# Reworking a two-helix minibinder against an archaeal KEOPS complex subunit

The target is a KEOPS complex subunit from an unclassified Bathyarchaeota archaeon. KEOPS takes part in a conserved chemical modification of transfer RNA.

The site poses a mixed problem. One part is a β-strand whose backbone can form hydrogen bonds and whose Ile12 and Ile14 are greasy. Beside it runs a helix carrying Leu64, Leu68, Leu72 and Ile75, with polar Asp69, Gln76 and Glu79 among them. A binder must cover the oily surface while satisfying the polar groups around it. Structures and binding effects here are computed, not measured, however plausible they look.

Target sequence: MSRSSTPSETSITIEYGSPEAAQSILRAIAPDNAGTPEGTNIEAHVDRGTLRISVRSNRGLGSLVSTLDDLLSCIQAAEAALKQL

Starting binder sequence: MSEEEKEQALSQILLTLFAKALQKASKKGNFDGLYSILKPLRITVEFAEKGDIEKAIKSIIDYIKKTN

Predicted structure:
């Protein structure tokens, strides 16, 4: 019997106004998130110009905040690069 | 509430705050304000890492009340 507690989870919806922009952000955060700490899970999908990010965590708060910090850094960097184009 | 349940509740609060802040920043096209939300999140985690989950929860709730 799995008696695991309910994981903390949230779903973030970000509209970028174009599929190309949303996909660029997805590429920045999804393929290189292999270092996501165990117990924290980030999944991301693009639907037209909308990026959907799902974050689930059932372990350590420090690990969670560190992961969110990394996610923000990746998004900021990708958004800055897009603005340069 | 057990200690585990308190940590779960705190985790959910932090995720929800981050998600709302990220969506708002994205709509404005400016992520500078998001760094200001990371600071109270880090302070909250510092209390939790010292084993003071109740102070951690109070810290983030006080932040929410101040910004709303």
């Amino acid at each position: 019997m799995s008696r695991s507690s309910t994981p903390s989870e949230t779903s973030i919806t970000i509209e970028y106004g174009s599929p190309e922009a949303a996909q660029s952000i997805l590429r920045a955060i999804a393929p290189d998130n292999a270092g996501t700490p165990e117990g924290t899970n980030i999944e991301a999908h693009v639907d037209r110009g909308t990026l959907r990010i799902s974050v689930r965590s059932n372990r350590g708060l420090g690990s969670l905040v560190s992961t969110l910090d990394d996610l923000l850094s990746c998004i900021q960097a990708a958004e800055a690069a897009l603005k340069q184009l | 509430m057990s200690e585990e349940e308190k940590e779960q509740a705190l985790s959910q609060i932090l995720l929800t705050l981050f998600a709302k802040a990220l969506q708002k920043a994205s709509k404005k096209g400016n992520f500078d304000g998001l760094y200001s939300i990371l600071k109270p999140l880090r302070i909250t985690v510092e209390f939790a890492e010292k084993g003071d989950i109740e102070k951690a929860i109070k810290s983030i709730i006080d932040y929410i009340k101040k910004t709303n």

The binder is a 68-residue minibinder. Its first helix ran along the strand, with Leu15, Ala19 and Leu22 packed against it and Gln8 and Gln12 hydrogen bonding to it. Its second helix placed Phe31, Leu34, Tyr35 and Leu38 against target Leu72. Each variant below was built on the parent, meaning the best design up to that point.

## Tyr35→Arg

Tyr35, on helix 2, packed on target Leu72 and Gln76 and hydrogen bonded to Gln76. Compared with the parent, the change was predicted to enhance affinity for the target, and it was carried forward. Arg35 kept those contacts and added a salt bridge to target Asp69. That new charge pairing probably outweighed some thinner packing on Leu72 by neighboring Phe31 and Leu38.

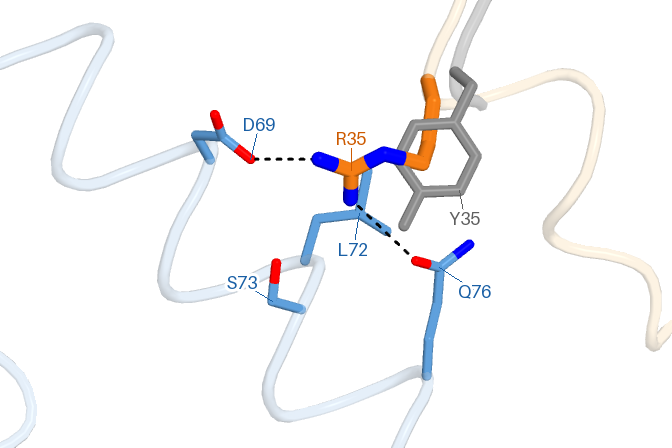
Close-up of Tyr35→Arg, with the old side chain in gray, the new one in orange and target residues Asp69, Leu72, Ser73 and Gln76 in blue. Throughout, dashed lines are the polar contacts of just the one model drawn; a bond that most other predictions lack is treated as absent in the text.

## Leu22→Phe

Leu22, on helix 1, packed on target Ile12 and Ile75. The variant outperformed the parent in predicted binding and became the new parent. Phe22 reached Ile14 as well as Ile12 and Ile75, and the binder's Phe31 again packed on Leu72. A larger aromatic side chain likely covers more of this greasy patch.

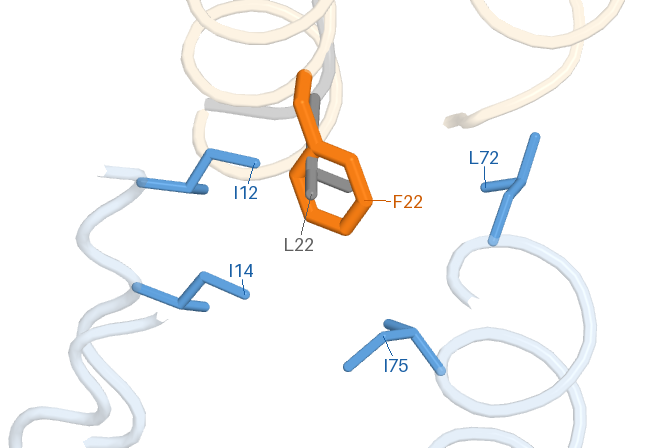
Close-up of Leu22→Phe with target residues Ile12, Ile14, Leu72 and Ile75.

## Ala48→Ile

Ala48, toward the end of helix 2, made only slight contact with target Leu61. After the change, the binder was expected to show a large loss in affinity relative to the parent, which was kept. The model no longer gave a reliable placement for residue 48. Added bulk may have been hard to accommodate, but the contacts do not establish the cause.

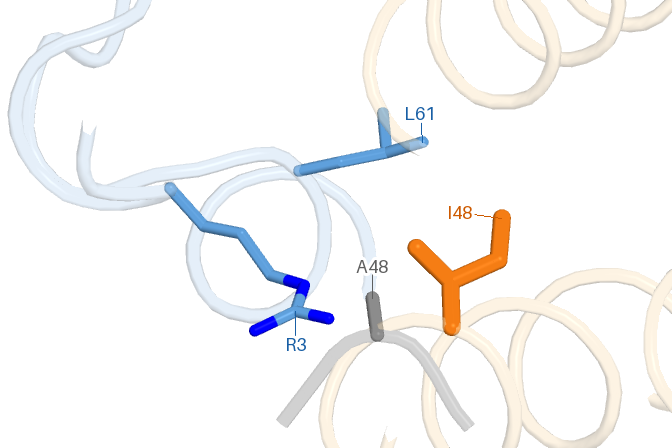
Close-up of Ala48→Ile with target residues Arg3 and Leu61.

## Ser11→Glu

Ser11, on helix 1, hydrogen bonded to target Ser8. Changing it to glutamate severely weakened predicted binding, so the parent stood. No trustworthy position emerged for Glu11. A small neutral side chain had become a larger, negatively charged one, which probably suits this close contact poorly.

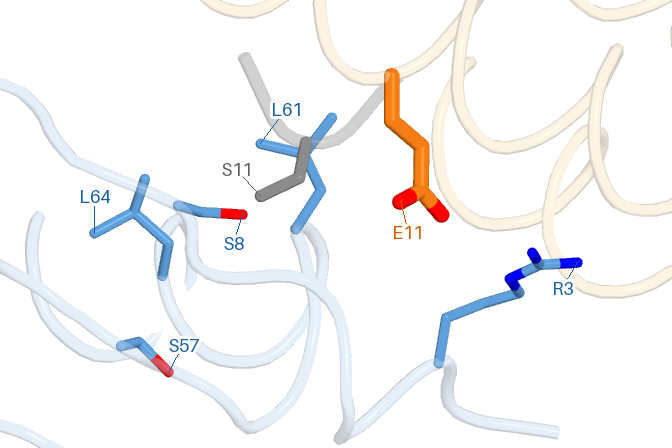
Close-up of Ser11→Glu with target residues Arg3, Ser8, Ser57, Leu61 and Leu64.

## Gln12→Tyr

Gln12 bound the strand in two ways: its backbone hydrogen bonded to target Ser8, and its side chain hydrogen bonded to the backbone of target Glu9. It also packed on Ser8. Carrying tyrosine here, the modelled complex appeared less stable than the parent, and the change was dropped. Tyr12 only grazed Ser8 and Glu9, and the binder's Ser11 lost its hydrogen bond to Ser8. The aromatic ring probably could not replace the glutamine's amide.

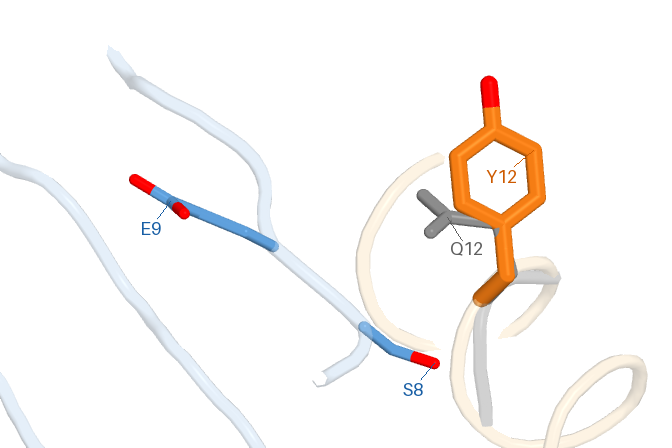
Close-up of Gln12→Tyr with target residues Ser8 and Glu9.

## Ala19→Leu

Ala19 sat on the strand-facing side of helix 1, packed on target Thr10 and Ile12. Compared with the parent, the leucine variant was predicted to reduce affinity for the target greatly, and it was not kept. Residue 19 lost its well-defined placement. The likely problem is size: leucine needs room that alanine does not.

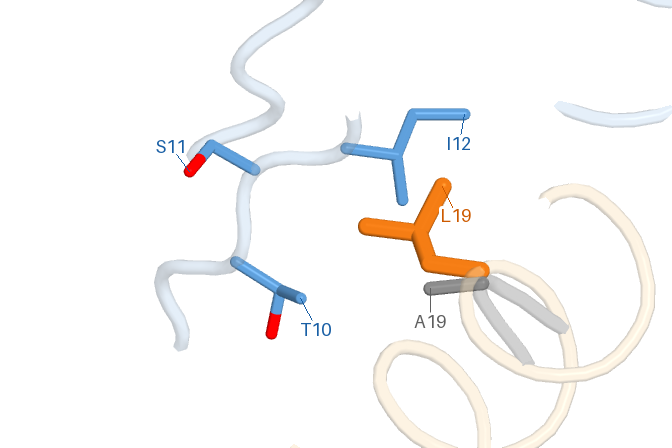
Close-up of Ala19→Leu with target residues Thr10, Ser11 and Ile12.

## Gln12→Arg

This change returned to Gln12, whose backbone and side chain both hydrogen bonded to the strand. The variant underperformed the parent by a wide margin in predicted binding, and the parent was retained. Arg12 had no dependable pose. As with tyrosine, the neutral amide was gone, here replaced by a longer, charged group.

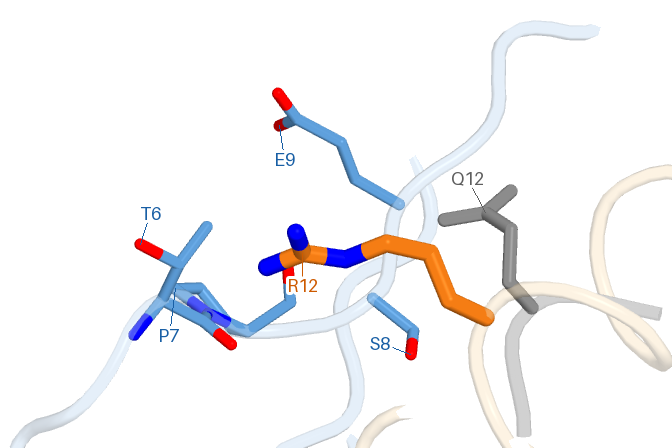
Close-up of Gln12→Arg, laid onto the earlier design's pose, with target residues Thr6, Pro7, Ser8 and Glu9.

## Gln12→Arg with Leu14→Ala

The same arginine was paired with a change at Leu14, which packed on target Leu64. After both changes, the binder was expected to show a large loss in affinity relative to the parent, which remained in place. Neither new residue was placed with confidence. Arg12 alone had already been predicted to do serious harm, so the effect of trimming Leu14 cannot be read from this pair.

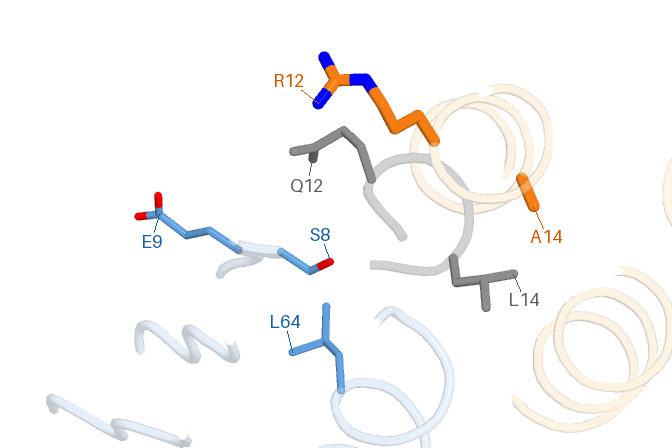
Close-up of Gln12→Arg with Leu14→Ala, showing target residues Ser8, Glu9 and Leu64.

## Phe22→Lys

Phe22, carried forward earlier, packed on target Ile12, Ile14 and Ile75. Lysine at this position sharply weakened predicted binding, and the phenylalanine stayed. The model could not settle Lys22 at the interface. Placing a positive charge among three isoleucines is the probable cause.

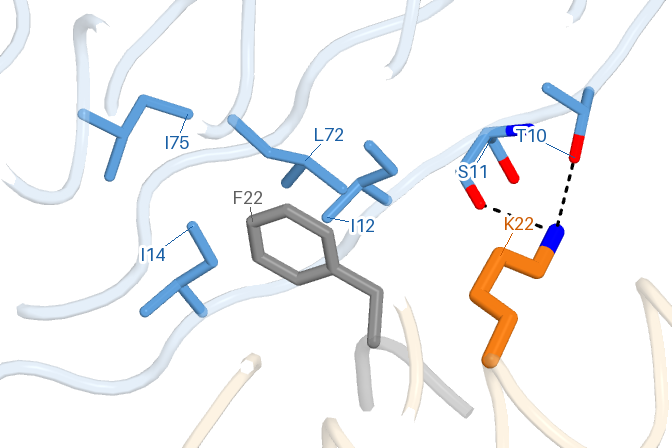
Close-up of Phe22→Lys with target residues Thr10, Ser11, Ile12, Ile14, Leu72 and Ile75.

## Phe31→Lys

Phe31, near the start of helix 2, packed on target Leu72, Ile75 and Gln76. Carrying lysine instead, the modelled complex appeared far less stable than the parent, which was left unchanged. Lys31 had no reliable placement. Although acidic Glu79 lies nearby, losing the aromatic surface over Leu72 and Ile75 was probably costlier than any attraction gained.

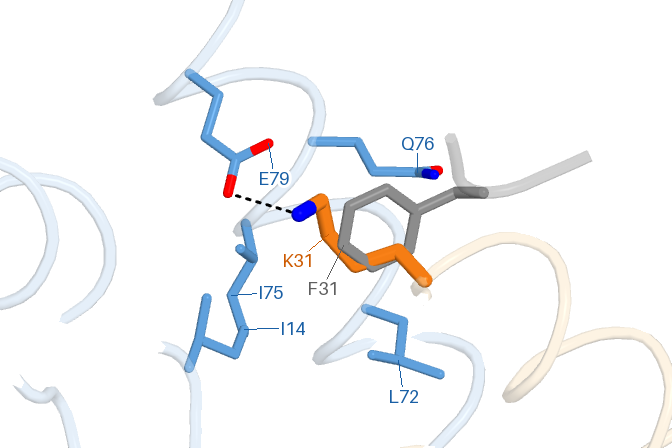
Close-up of Phe31→Lys with target residues Ile14, Leu72, Ile75, Gln76 and Glu79.

## Gln12→Arg with Glu49→Gln

Here the arginine was combined with a change at Glu49, a helix 2 residue that brushed target Gly62. Compared with the parent, the pair was predicted to reduce affinity for the target greatly, and neither change was kept. Both residues lacked a confident position. The result resembles that of Arg12 alone, leaving the contribution of Gln49 unknown.

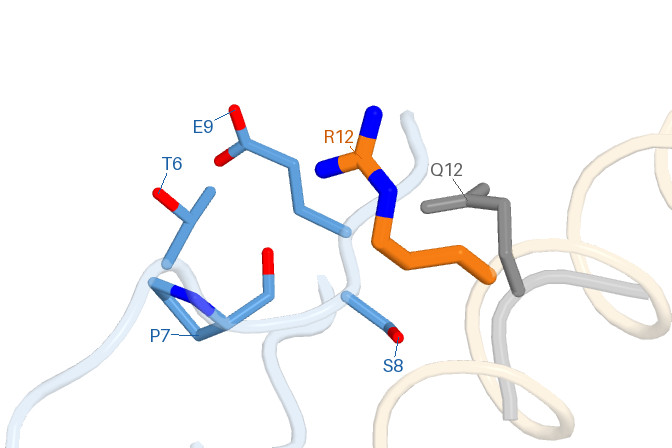
Close-up of Gln12→Arg from this pair, laid onto the earlier design's pose, with target residues Thr6, Pro7, Ser8 and Glu9.

## Phe18→Met with Leu34→Met

Phe18, on helix 1, packed on target Ile12 and Leu68, while Leu34, on helix 2, packed on Leu72. The double variant fell far short of the parent in predicted binding and was set aside. Neither methionine was placed reliably. Flexible methionines may fill these greasy contacts less well, but the pair does not show which change mattered.

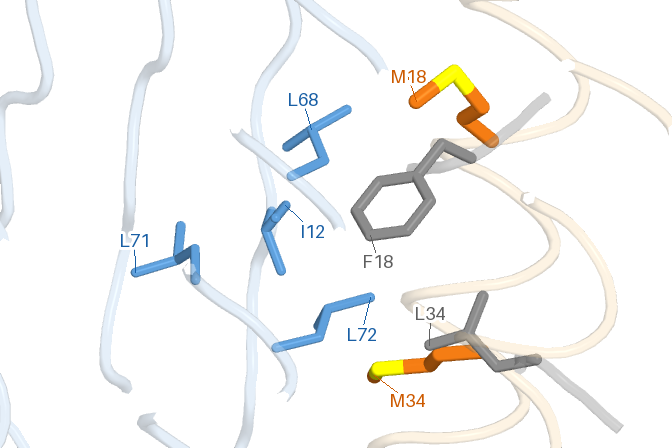
Close-up of Phe18→Met with Leu34→Met, showing target residues Ile12, Leu68, Leu71 and Leu72.

## Phe31→Tyr with Arg42→Gln

Phe31 packed on target Leu72, Ile75 and Gln76. Arg42, further along helix 2, packed on Val65 and formed a salt bridge with Asp69. After both changes, the binder was expected to show a gain in affinity over the parent, and both were carried forward. Tyr31 kept Leu72 and Gln76, gave up Ile75, and gained packing and a hydrogen bond to Glu79. Gln42 touched Val65 only lightly. The tyrosine's new polar contact may explain the gain, but the two changes were not separated.

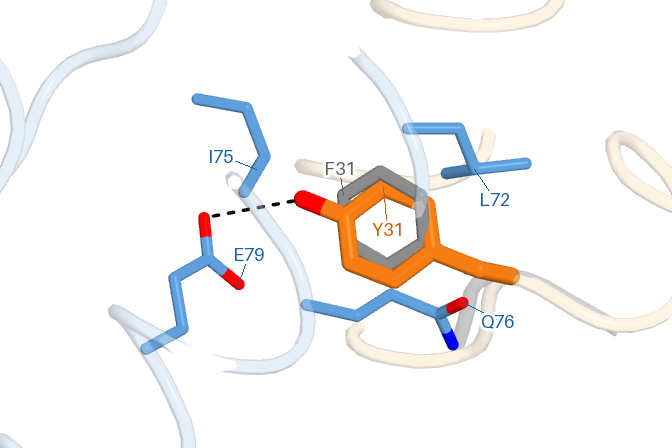
Close-up of Phe31→Tyr with target residues Leu72, Ile75, Gln76 and Glu79.

## Gln12→Arg with Lys28→Ala

On the updated parent, Gln12 still made its paired strand contacts, while Lys28 had no lasting contact with the target. Together the changes weakened predicted binding, and the parent was kept. Arg12 merely skimmed Ser8, and the binder's Leu15 lost its packing on Glu9. Residue 28 stayed clear of the target. Losing glutamine's strand contacts is the likelier reason, though the contacts do not explain why this loss was smaller than in earlier Arg12 variants.

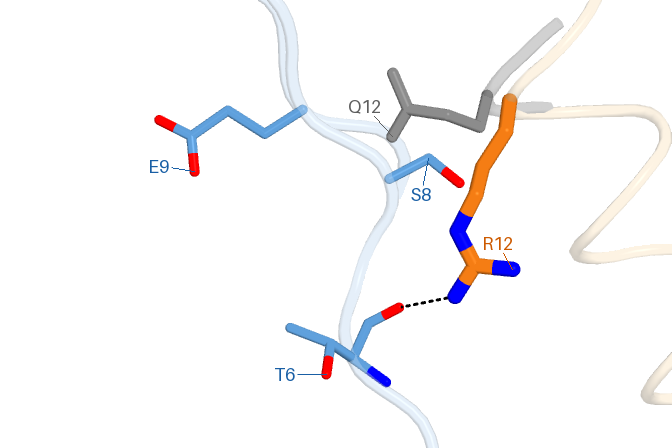
Close-up of Gln12→Arg from this pair with target residues Thr6, Ser8 and Glu9.

## Glu3→Phe with Phe18→Tyr

Glu3, near the start of helix 1, had no steady target contact. Phe18 packed on target Ile12 and Leu68. Carrying both changes, the modelled complex appeared more stable than the parent, and both were adopted. Tyr18 kept its packing and added a hydrogen bond to the backbone of Leu68, plausibly because its hydroxyl adds polarity to an aromatic ring. Phe3 still made no steady contact, yet its share in the gain remains untested.

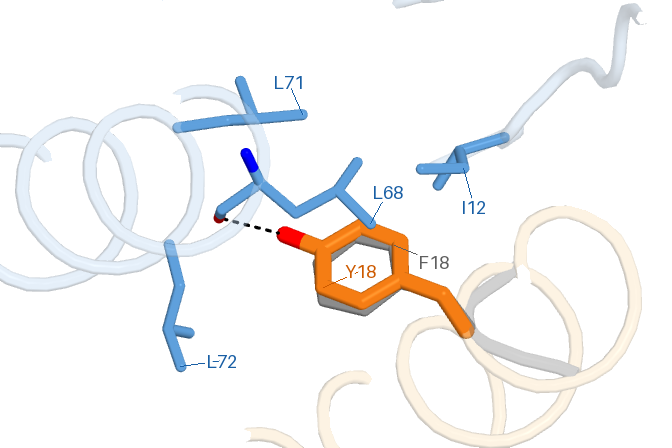
Close-up of Phe18→Tyr with target residues Ile12, Leu68, Leu71 and Leu72.

## Gln12→Arg with Leu14→Ala, on the updated parent

This pair was repeated now that the parent carried Phe3, Tyr18, Tyr31 and Gln42. Gln12 still held the strand, and Leu14 still packed on Leu64. Compared with the parent, the pair was predicted to reduce affinity for the target greatly, and it was rejected. Again neither residue was placed confidently. Losing both the amide and a greasy contact would fit, but their shares remain unresolved.

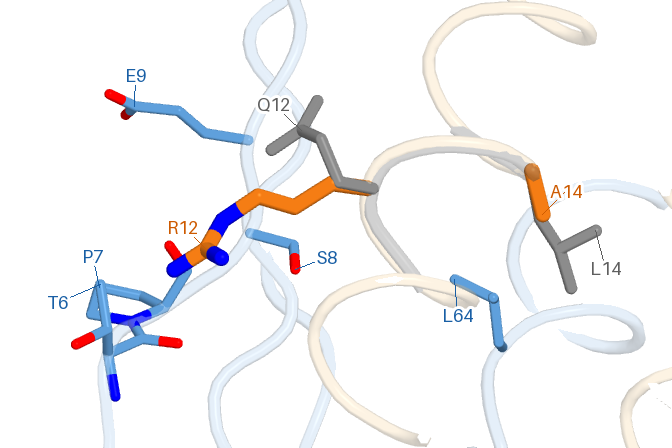
Close-up of Gln12→Arg with Leu14→Ala, laid onto the earlier design's pose, showing target residues Thr6, Pro7, Ser8, Glu9 and Leu64.

## Gln8→Glu with Leu34→Met

Gln8, on helix 1, packed on target Thr6 and hydrogen bonded to Ser8 through both backbone and side chain. Leu34 packed on Leu72. The double variant greatly underperformed the parent in predicted binding and was not adopted. Neither residue kept a dependable pose. The new negative charge beside the strand may have hurt, but the methionine could also have contributed.

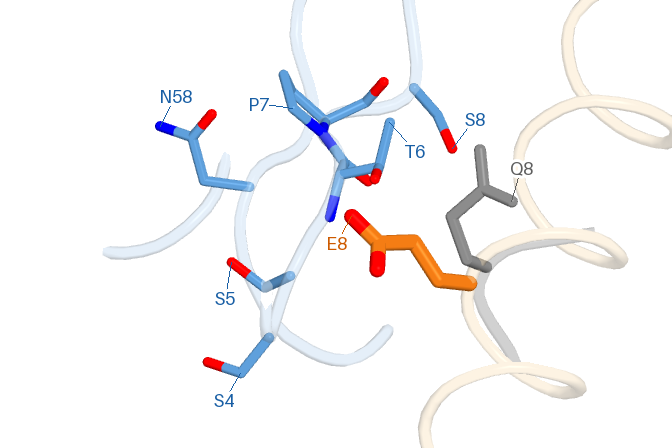
Close-up of Gln8→Glu, laid onto the earlier design's pose, with target residues Ser4, Ser5, Thr6, Pro7, Ser8 and Asn58.

## Arg35→Thr

Arg35 formed a salt bridge with target Asp69, packed on Leu72 and hydrogen bonded to Ser73 and Gln76. After the change, the binder was expected to show a loss in affinity relative to the parent, so the arginine stayed. Thr35 had no steady target contact. It is probably too short, and it lacks the charge to pair with Asp69.

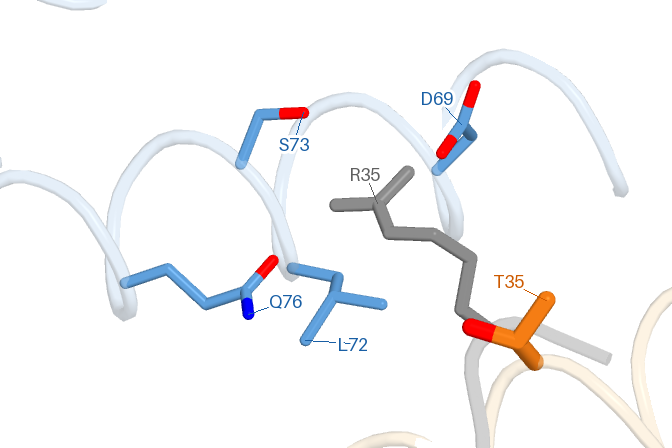
Close-up of Arg35→Thr with target residues Asp69, Leu72, Ser73 and Gln76.

## The resulting design

The best design was the parent left standing after that variant. It combined Phe3, Tyr18, Phe22, Tyr31, Arg35 and Gln42, and its predicted binding was far better than the starting design's.

Final binder sequence: MSFEEKEQALSQILLTLYAKAFQKASKKGNYDGLRSILKPLQITVEFAEKGDIEKAIKSIIDYIKKTN

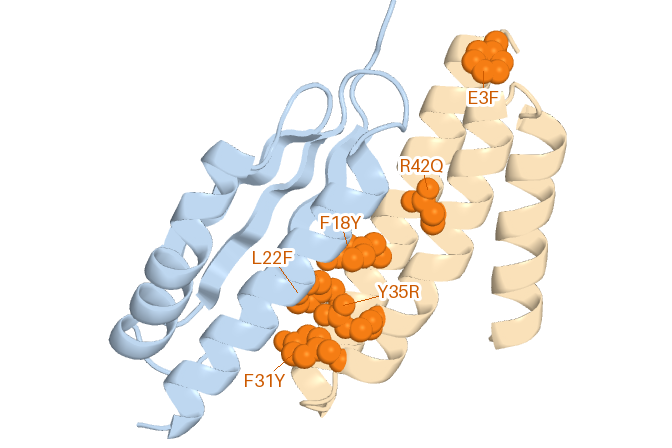
The whole final complex, with the target in pale blue, the binder in pale orange and the side chains that differ from the start as orange spheres.

## What this target wants from a binder

The predictions favor a first helix that fits closely along the strand. Position 12 favors glutamine: tyrosine and arginine each lost ground alone, and no pair containing Arg12 recovered it. Position 11 favors small, neutral serine over glutamate, and position 19 favors alanine over leucine. Gln8 also makes good strand contacts, though its replacement was tested only alongside another change.

Over the greasy patch, position 22 favors a large aromatic side chain and strongly disfavors lysine. Position 31 also disfavors lysine. Tyrosine looks promising at 31 and 18, where it joins ring packing to a hydrogen bond, but each arrived with a second change. Leu34 is best left alone for now, since methionine there appeared only in losing pairs.

Position 35 favors arginine, which can reach Asp69 while covering Leu72; both tyrosine and threonine ranked below it. What to avoid, on these predictions, is charge buried against the isoleucines, extra bulk where helix 1 lies close to the strand, and isoleucine at position 48, for reasons the contacts leave open.